# Notebook: a minibinder against a universal stress protein from Intrasporangiaceae

Target, which may be one domain of the full protein: MIITSPSPPQTPSVRPVAPPEVVAGIVNDGSAAVVAQAAVRLARELGGRVRFVQVLPDGLDDHERADAEAATFGAALRALHGRPRVQATFEAPPGDARELLVRRSRLAMALVVGQDKPGEGAQHGVAAYCQANSGCRVLVVPAPDGR

Starting binder, 89 residues: MKSTIELEFIAKTKKGNVFVFEAKLVIDKDEGTVYPSLEKMEIIPNGTPEESDGIFFSSDLTDDEIYDLIAKEMAKIKNKVKKLVEELQ

Structure prediction before any mutation:
Amino acid sequence: MIITSPSPPQTPSVRPVAPPEVVAGIVNDGSAAVVAQAAVRLARELGGRVRFVQVLPDGLDDHERADAEAATFGAALRALHGRPRVQATFEAPPGDARELLVRRSRLAMALVVGQDKPGEGAQHGVAAYCQANSGCRVLVVPAPDGR
Amino acid sequence: MKSTIELEFIAKTKKGNVFVFEAKLVIDKDEGTVYPSLEKMEIIPNGTPEESDGIFFSSDLTDDEIYDLIAKEMAKIKNKVKKLVEELQ
Repeated sequence: MIITSPSPPQTPSVRPVAPPEVVAGIVNDGSAAVVAQAAVRLARELGGRVRFVQVLPDGLDDHERADAEAATFGAALRALHGRPRVQATFEAPPGDARELLVRRSRLAMALVVGQDKPGEGAQHGVAAYCQANSGCRVLVVPAPDGR
Repeated sequence: MKSTIELEFIAKTKKGNVFVFEAKLVIDKDEGTVYPSLEKMEIIPNGTPEESDGIFFSSDLTDDEIYDLIAKEMAKIKNKVKKLVEELQ
């Protein structure tokens, strides 16, 4: 286990441009793997990094939340396997998934989300909301076969 | 203000592959969040785990299943740190 003190000032902050960022909204509903794979592929093409944002339903107890976090994080780790390496962060913030993803994507090159489920209205569908409200490219990943 | 905790996970799989995960656990007091940042993932075929201060696993899991092990362990550590940060204010 490596423990660090508060970081000293990093080496010079003369980098003129931060790497491109791809935001991926992942959900533990069977789509996490394909969404993560698409986000990582796009980040590799752009020479950028991925910011995974997990969307959790309200009302989960601590155990259900931990299980959902681990499942989606595992899918992200699998997608990151390969070359070139892609840096990634993994967040599970509270709040409305639709608004959160739009806000997180404000400075991103792309926002990657899964296809809305049948029967979701425009106000409940995360992909539909992001397409209508995000200022960057939104890539909607189709559901894998088998539902 | 951000603080970091560096974490290293080393796991040997059933087939003898050694996975090395280097991560930072970022504590962002201004946002009130704790989240992992994956810095490096390396797979060493037929490797021998080197001595290190990292968290070390020897498992009967397959290469594919190791991702679930690491994800669960990272989530546990992240949640423990989050609770500690919340208690300290």

No laboratory affinity measurements support anything below: the structures and the verdicts on binding are all computed predictions.

## 1. A71S

The first variant changed A71, on the binder's long helix. This small side chain packed against A70 and F73 on a helix of the target. The swap put a serine there, similar in size but polar.

The binder was altered by A71S. Its grip on the target was thereby predicted to loosen by a large margin, so the starting design remained the current lead.

S71 still packed on A70 and F73, and it gained a hydrogen bond to the backbone of the target's G74. Elsewhere, binder K83 formed a salt bridge with target D62. These gains evidently did not compensate. A likely reason is that a polar hydroxyl sits poorly in a contact made largely of nonpolar surface.

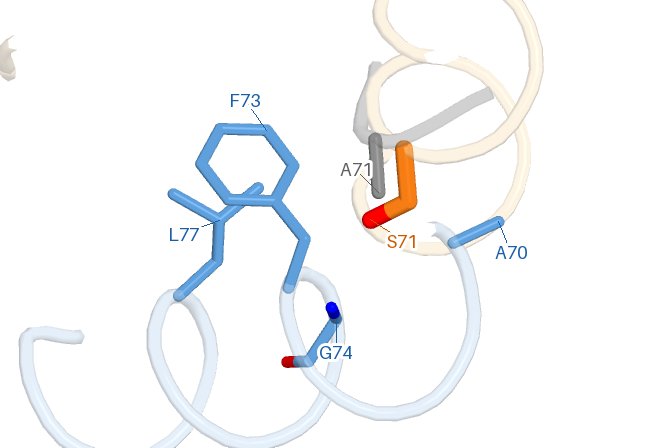
Close-up of A71S, with the old side chain in gray, the new one in orange and target residues A70, F73, G74 and L77 in blue. In every panel, a dashed line is a polar contact in that particular model; the description keeps to bonds found in a majority of the models.

## 2. M41N

M41 lies on the binder's third strand. Its long, nonpolar side chain packed on L77, L80 and H81 of the target. The swap to asparagine made it shorter and polar.

Curator note: with M41N in place, the binder was predicted to bind the target worse. M41 was kept in the current lead.

N41 made only loose, marginal contact with the target, near L80, H81, G82, R83 and P84, and the packing on L77 was gone. Asparagine probably offers too little nonpolar surface to replace what methionine gave the two leucines.

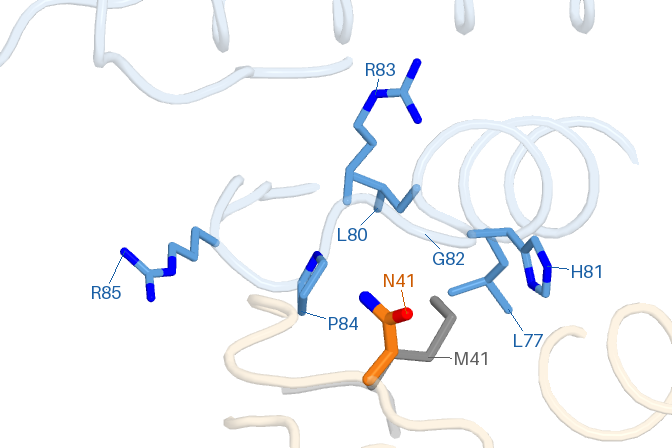
Close-up of M41N beside target residues L77, L80, H81, G82, R83, P84 and R85.

## 3. Y67L

Y67, on the binder's helix, packed on the target's L77, R78 and H81 and also hydrogen-bonded to H81. Leucine kept a nonpolar side chain but removed the aromatic ring and its hydroxyl.

With the Y67L variant, the binder was expected to hold the target more loosely. The current lead did not change.

L67 still packed on R78 and H81, but the hydrogen bond to H81 and the packing on L77 were lost. Nearby, binder D64 lost both its salt bridge and its backbone hydrogen bond to R78. Two new contacts, F19 on H81 and Y35 on F90, did not make up the difference. Part of the cost may be simply that leucine cannot form a side-chain hydrogen bond.

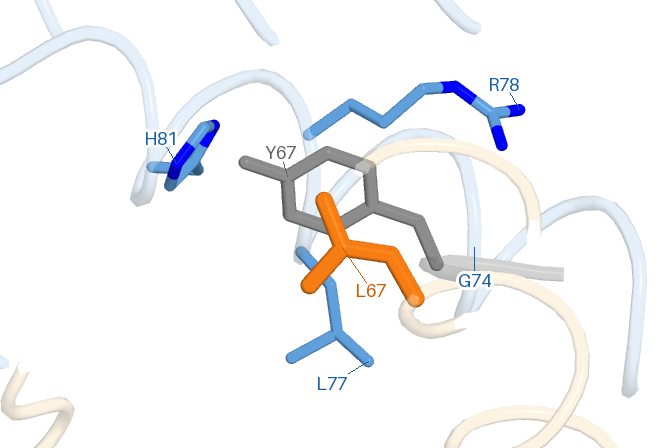
Close-up of Y67L beside target residues G74, L77, R78 and H81.

## 4. K78H

K78, further along the same helix, formed a salt bridge with the target's E69. Histidine is shorter and less reliably charged.

The binder was altered by K78H. Its grip on the target was thereby predicted to stay about as it was, and the current lead kept its lysine.

H78 exchanged the salt bridge for a hydrogen bond to E69, while binder A75 picked up packing on A66, E69 and A70. Since both side chains found a polar partner in E69, the swap may have cost little.

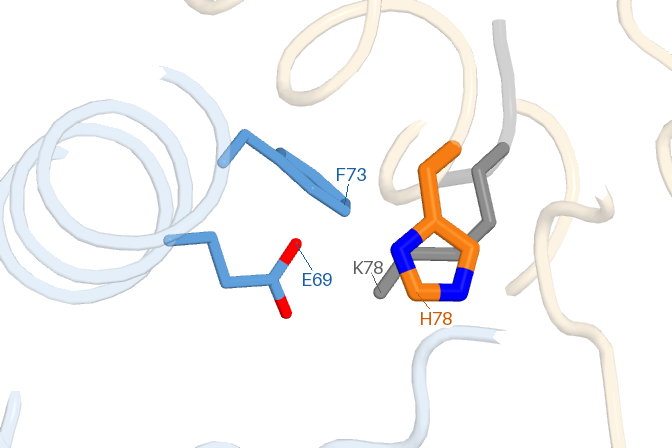
Close-up of K78H beside target residues E69 and F73.

## 5. Y35L

Y35, on the third strand, packed on T89 and E91, both on a strand of the target. Leucine is smaller, with neither ring nor hydroxyl.

Curator note: with Y35L in place, the binder was predicted to bind the target much worse. Y35 stayed in the current lead.

L35 still packed on E91, but contact with T89 was lost. The likely reason is reduced reach: leucine has less surface to spread over both residues.

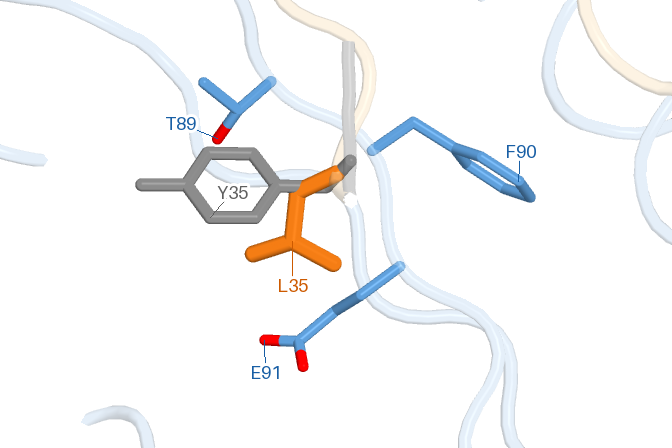
Close-up of Y35L beside target residues T89, F90 and E91.

## 6. Y35W

The same tyrosine, still packed on T89 and E91, was next replaced by tryptophan, which keeps an aromatic character but is bulkier.

With the Y35W variant, the binder was expected to hold the target far more loosely. The current lead again kept Y35.

The binder's predicted pose shifted, and W35 packed on E91 alone. Leucine and tryptophan thus shared one loss, the contact with T89. As one was smaller than tyrosine and the other larger, the site appears sensitive to size in both directions.

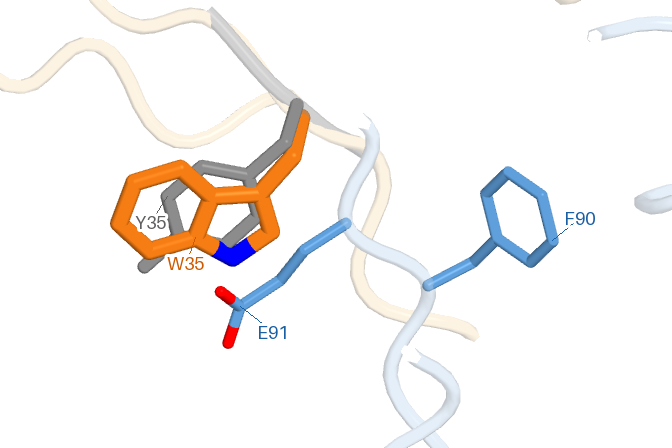
Close-up of Y35W, with the old binder laid onto the new pose, beside target residues F90 and E91.

## 7. K82R

K82 sits near the end of the binder's helix and had no steady contact with the target. The swap to arginine preserved its positive charge.

The binder was altered by K82R. Its grip on the target was thereby predicted to tighten, and the variant became the current lead.

R82 made no steady contact with the target either. The contacts therefore do not explain the improvement, and no reason is offered here.

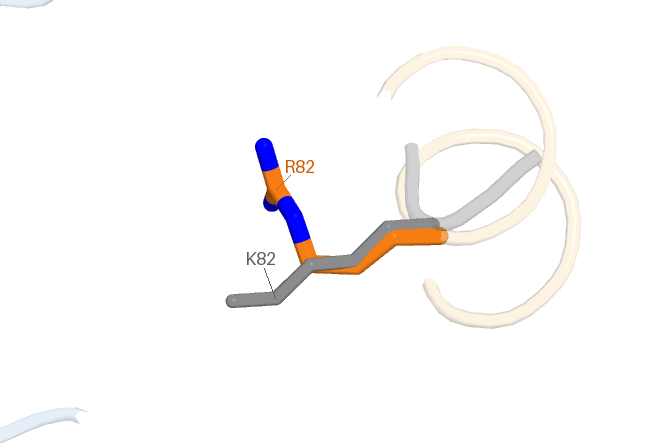
Close-up of K82R, where no target residue is close enough to be drawn.

## 8. S37V

From here the binder carried R82. S37, on the third strand, touched the target's A88 and T89 only marginally. Valine is nonpolar and somewhat larger.

Curator note: with S37V in place, the binder was predicted to bind the target much worse. S37 remained in the current lead.

V37 packed on the target's Q87. A nonpolar side chain against a polar glutamine is a poor match, which may have contributed, but that single contact hardly accounts for so large a drop.

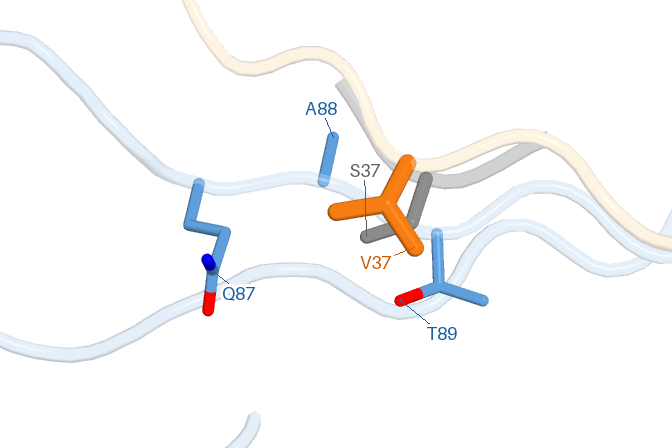
Close-up of S37V beside target residues Q87, A88 and T89.

## 9. I70T

I70, on the helix, packed on the target's L77. Threonine is smaller and carries a hydroxyl.

With the I70T variant, the binder was expected to hold the target about as before. The current lead was left with I70.

T70 still packed on L77. Its remaining nonpolar portion was perhaps enough to preserve this contact.

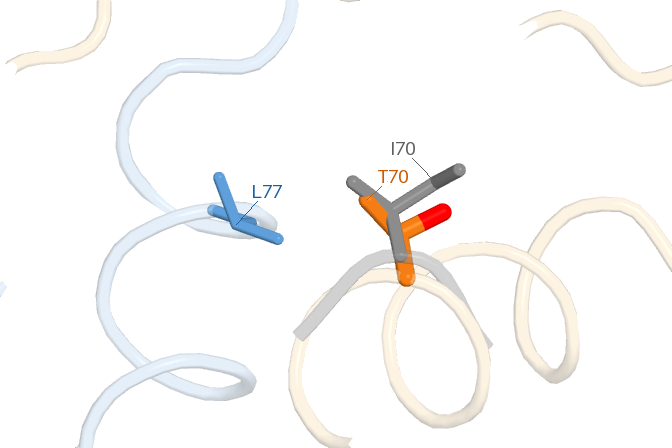
Close-up of I70T beside target residue L77.

## 10. F21W

F21, on the binder's second strand, also packed on L77. Tryptophan is a larger aromatic residue.

The binder was altered by F21W. Its grip on the target was thereby predicted to loosen, so the current lead kept its phenylalanine.

W21 had only marginal contact with L77. The backbone of binder M41 gained a hydrogen bond to the target's R85, without rescuing the prediction. The added bulk may not have fitted where phenylalanine did.

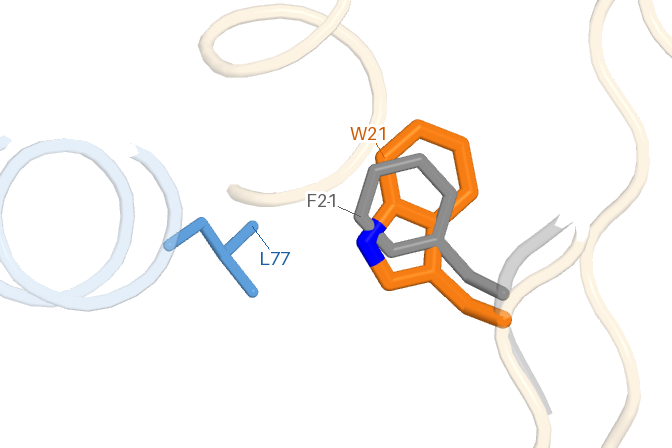
Close-up of F21W beside target residue L77.

## 11. L38F

L38, on the third strand, packed on the target's F90, while its backbone paired with that of A88 through a hydrogen bond. Phenylalanine is bulkier and aromatic.

Curator note: with L38F in place, the binder was predicted to bind the target much worse. L38 stayed in the current lead.

F38 packed on F73 and L77 instead of F90, and the backbone hydrogen bond with A88 survived. Binder E42 also gained packing on R85. On paper these contacts look no poorer, so they do not explain the large loss; the larger ring may be a strain at this position.

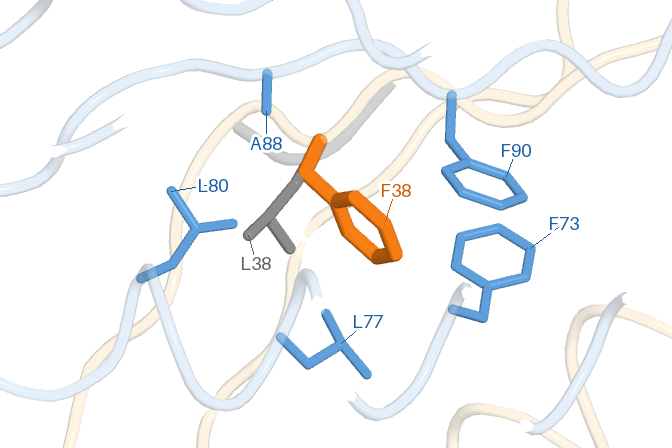
Close-up of L38F beside target residues F73, L77, L80, A88 and F90.

## 12. F21Q

F21, with its packing on L77, was changed again, this time to glutamine, which is polar and not aromatic.

With the F21Q variant, the binder was expected to hold the target more loosely. The current lead did not move.

Q21 reached L77 only marginally, as W21 had. The M41 backbone again gained a hydrogen bond to R85, but M41 lost its packing on H81. Both replacements at position 21 weakened the L77 contact, a loss that fits both predictions.

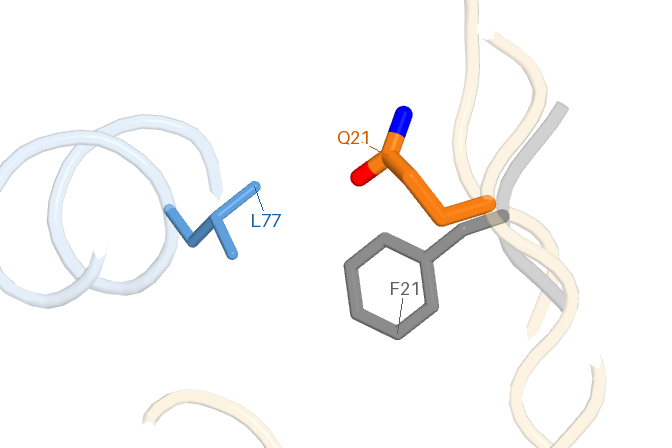
Close-up of F21Q beside target residue L77.

## 13. D64R

D64, on the helix, held the target's R78 in two ways: a salt bridge from its side chain and a hydrogen bond from its backbone. Arginine reversed the charge.

The binder was altered by D64R. Its grip on the target was thereby predicted to loosen, and D64 was retained.

Both links to R78 disappeared, leaving two positive charges close together. New packing by binder L38 on L80 and K72 on A70, and relief of a like-charge approach between binder E31 and target E91, did not offset this. Charge repulsion is the likely reason.

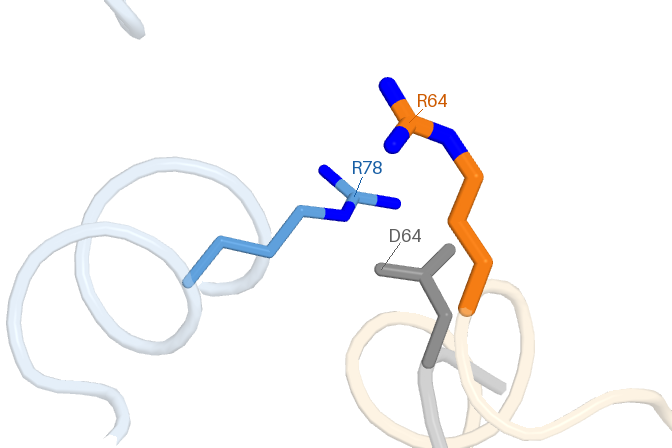
Close-up of D64R beside target residue R78.

## 14. P36I

P36, on the third strand, packed on the target's F73 and F90 and shared a backbone hydrogen bond with F90. Isoleucine is also nonpolar, with a larger side chain.

Curator note: with P36I in place, the binder was predicted to bind the target better. The variant became the current lead, now carrying I36 and R82.

I36 kept every contact that P36 had made. Binder A75 gained packing on A70, and E31 no longer sat near the like-charged E91, though R82 now approached the target's R65, also a like charge. The direct contacts do not account for the gain; the eased repulsion at E91 may have helped.

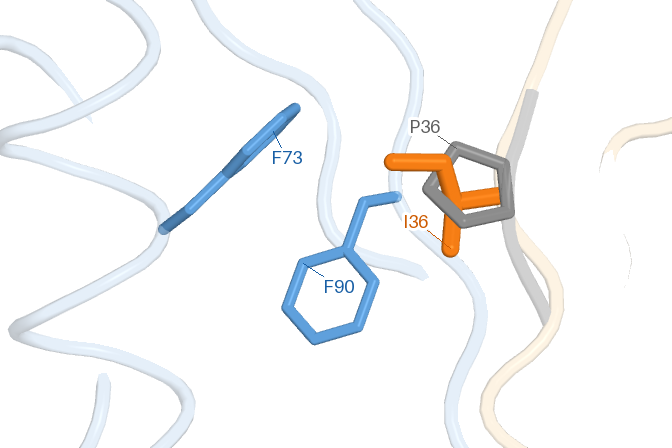
Close-up of P36I beside target residues F73 and F90.

## 15. K40D

K40, on the third strand, lay near the target's R85 with only marginal contact. Aspartate swapped its positive charge for a negative one.

With the K40D variant, the binder was expected to hold the target about as before. K40 stayed in the current lead.

D40 packed on R85 and formed a salt bridge with it, as opposite charges would suggest, while A75 lost its packing on A70. The new salt bridge may have been offset by that loss.

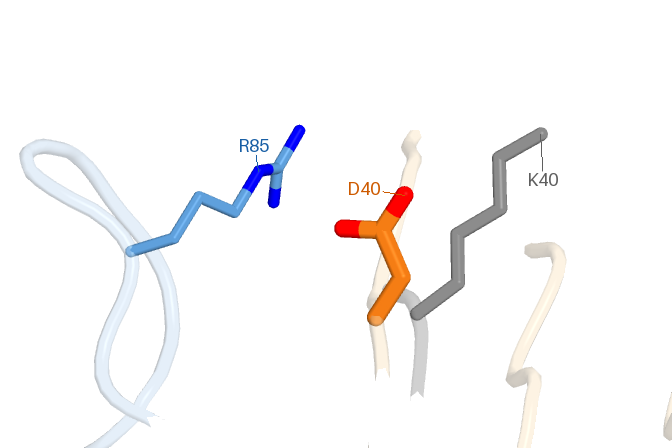
Close-up of K40D beside target residue R85.

## 16. N79W

N79, on the helix, hydrogen-bonded to the target's E69. Tryptophan is far larger and aromatic.

The binder was altered by N79W. Its grip on the target was thereby predicted to stay about as it was, and the current lead kept N79.

W79 retained a hydrogen bond to E69 and added packing on R65 and E69. The extra surface brought no predicted benefit, perhaps because both neighbors are charged.

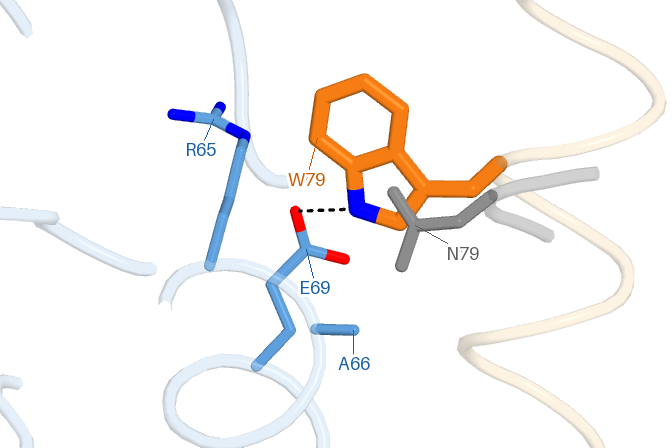
Close-up of N79W beside target residues R65, A66 and E69.

## 17. D68Y

D68, on the helix, formed a salt bridge with the target's R78. Tyrosine is larger, aromatic and uncharged.

Curator note: with D68Y in place, the binder was predicted to bind the target about the same. D68 was retained.

Y68 packed on A70 and A71, and binder K72 formed a salt bridge with target D67. In exchange, the R78 salt bridge was lost, along with I36 packing on F73, the D64 backbone hydrogen bond to R78 and the Y67 hydrogen bond to H81. Gains and losses appear to have roughly balanced.

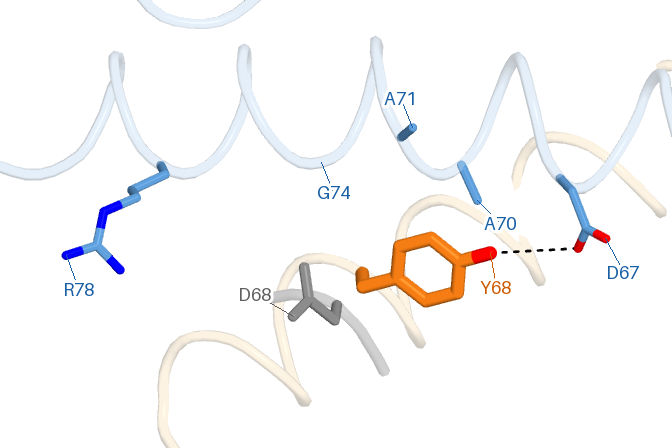
Close-up of D68Y beside target residues D67, A70, A71, G74 and R78.

## The final lead

The best design overall was the P36I/K82R double variant of the starting binder, predicted to bind better than the start: MKSTIELEFIAKTKKGNVFVFEAKLVIDKDEGTVYISLEKMEIIPNGTPEESDGIFFSSDLTDDEIYDLIAKEMAKIKNKVRKLVEELQ

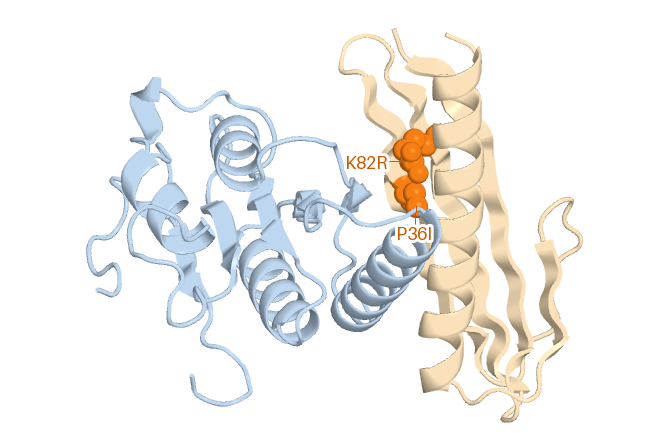
The whole final complex, with the target in pale blue, the binder in pale orange and the side chains that differ from the start as orange spheres.

## What this target wants from a binder

The predictions favor a nonpolar strand and helix laid against the target's F73, L77 and F90, with charged and polar contacts around them. On the strands, they favor phenylalanine at 21, tyrosine at 35, isoleucine over proline at 36, leucine at 38 and methionine at 41. Tyrosine at 35 looks especially demanding, since a smaller and a larger replacement both fared much worse. Serine at 37 was strongly preferred to valine, the only alternative tried.

On the helix, they favor a small nonpolar residue at 71, tyrosine at 67 to reach H81, and an acid at 64 to meet R78. Positive charge beside R78 is best avoided. Positions 40, 68, 70, 78 and 79 each tolerated the one swap tried, so they look more forgiving, and a new contact there did not guarantee a gain. Arginine at 82 was favored over lysine for reasons the contacts do not reveal.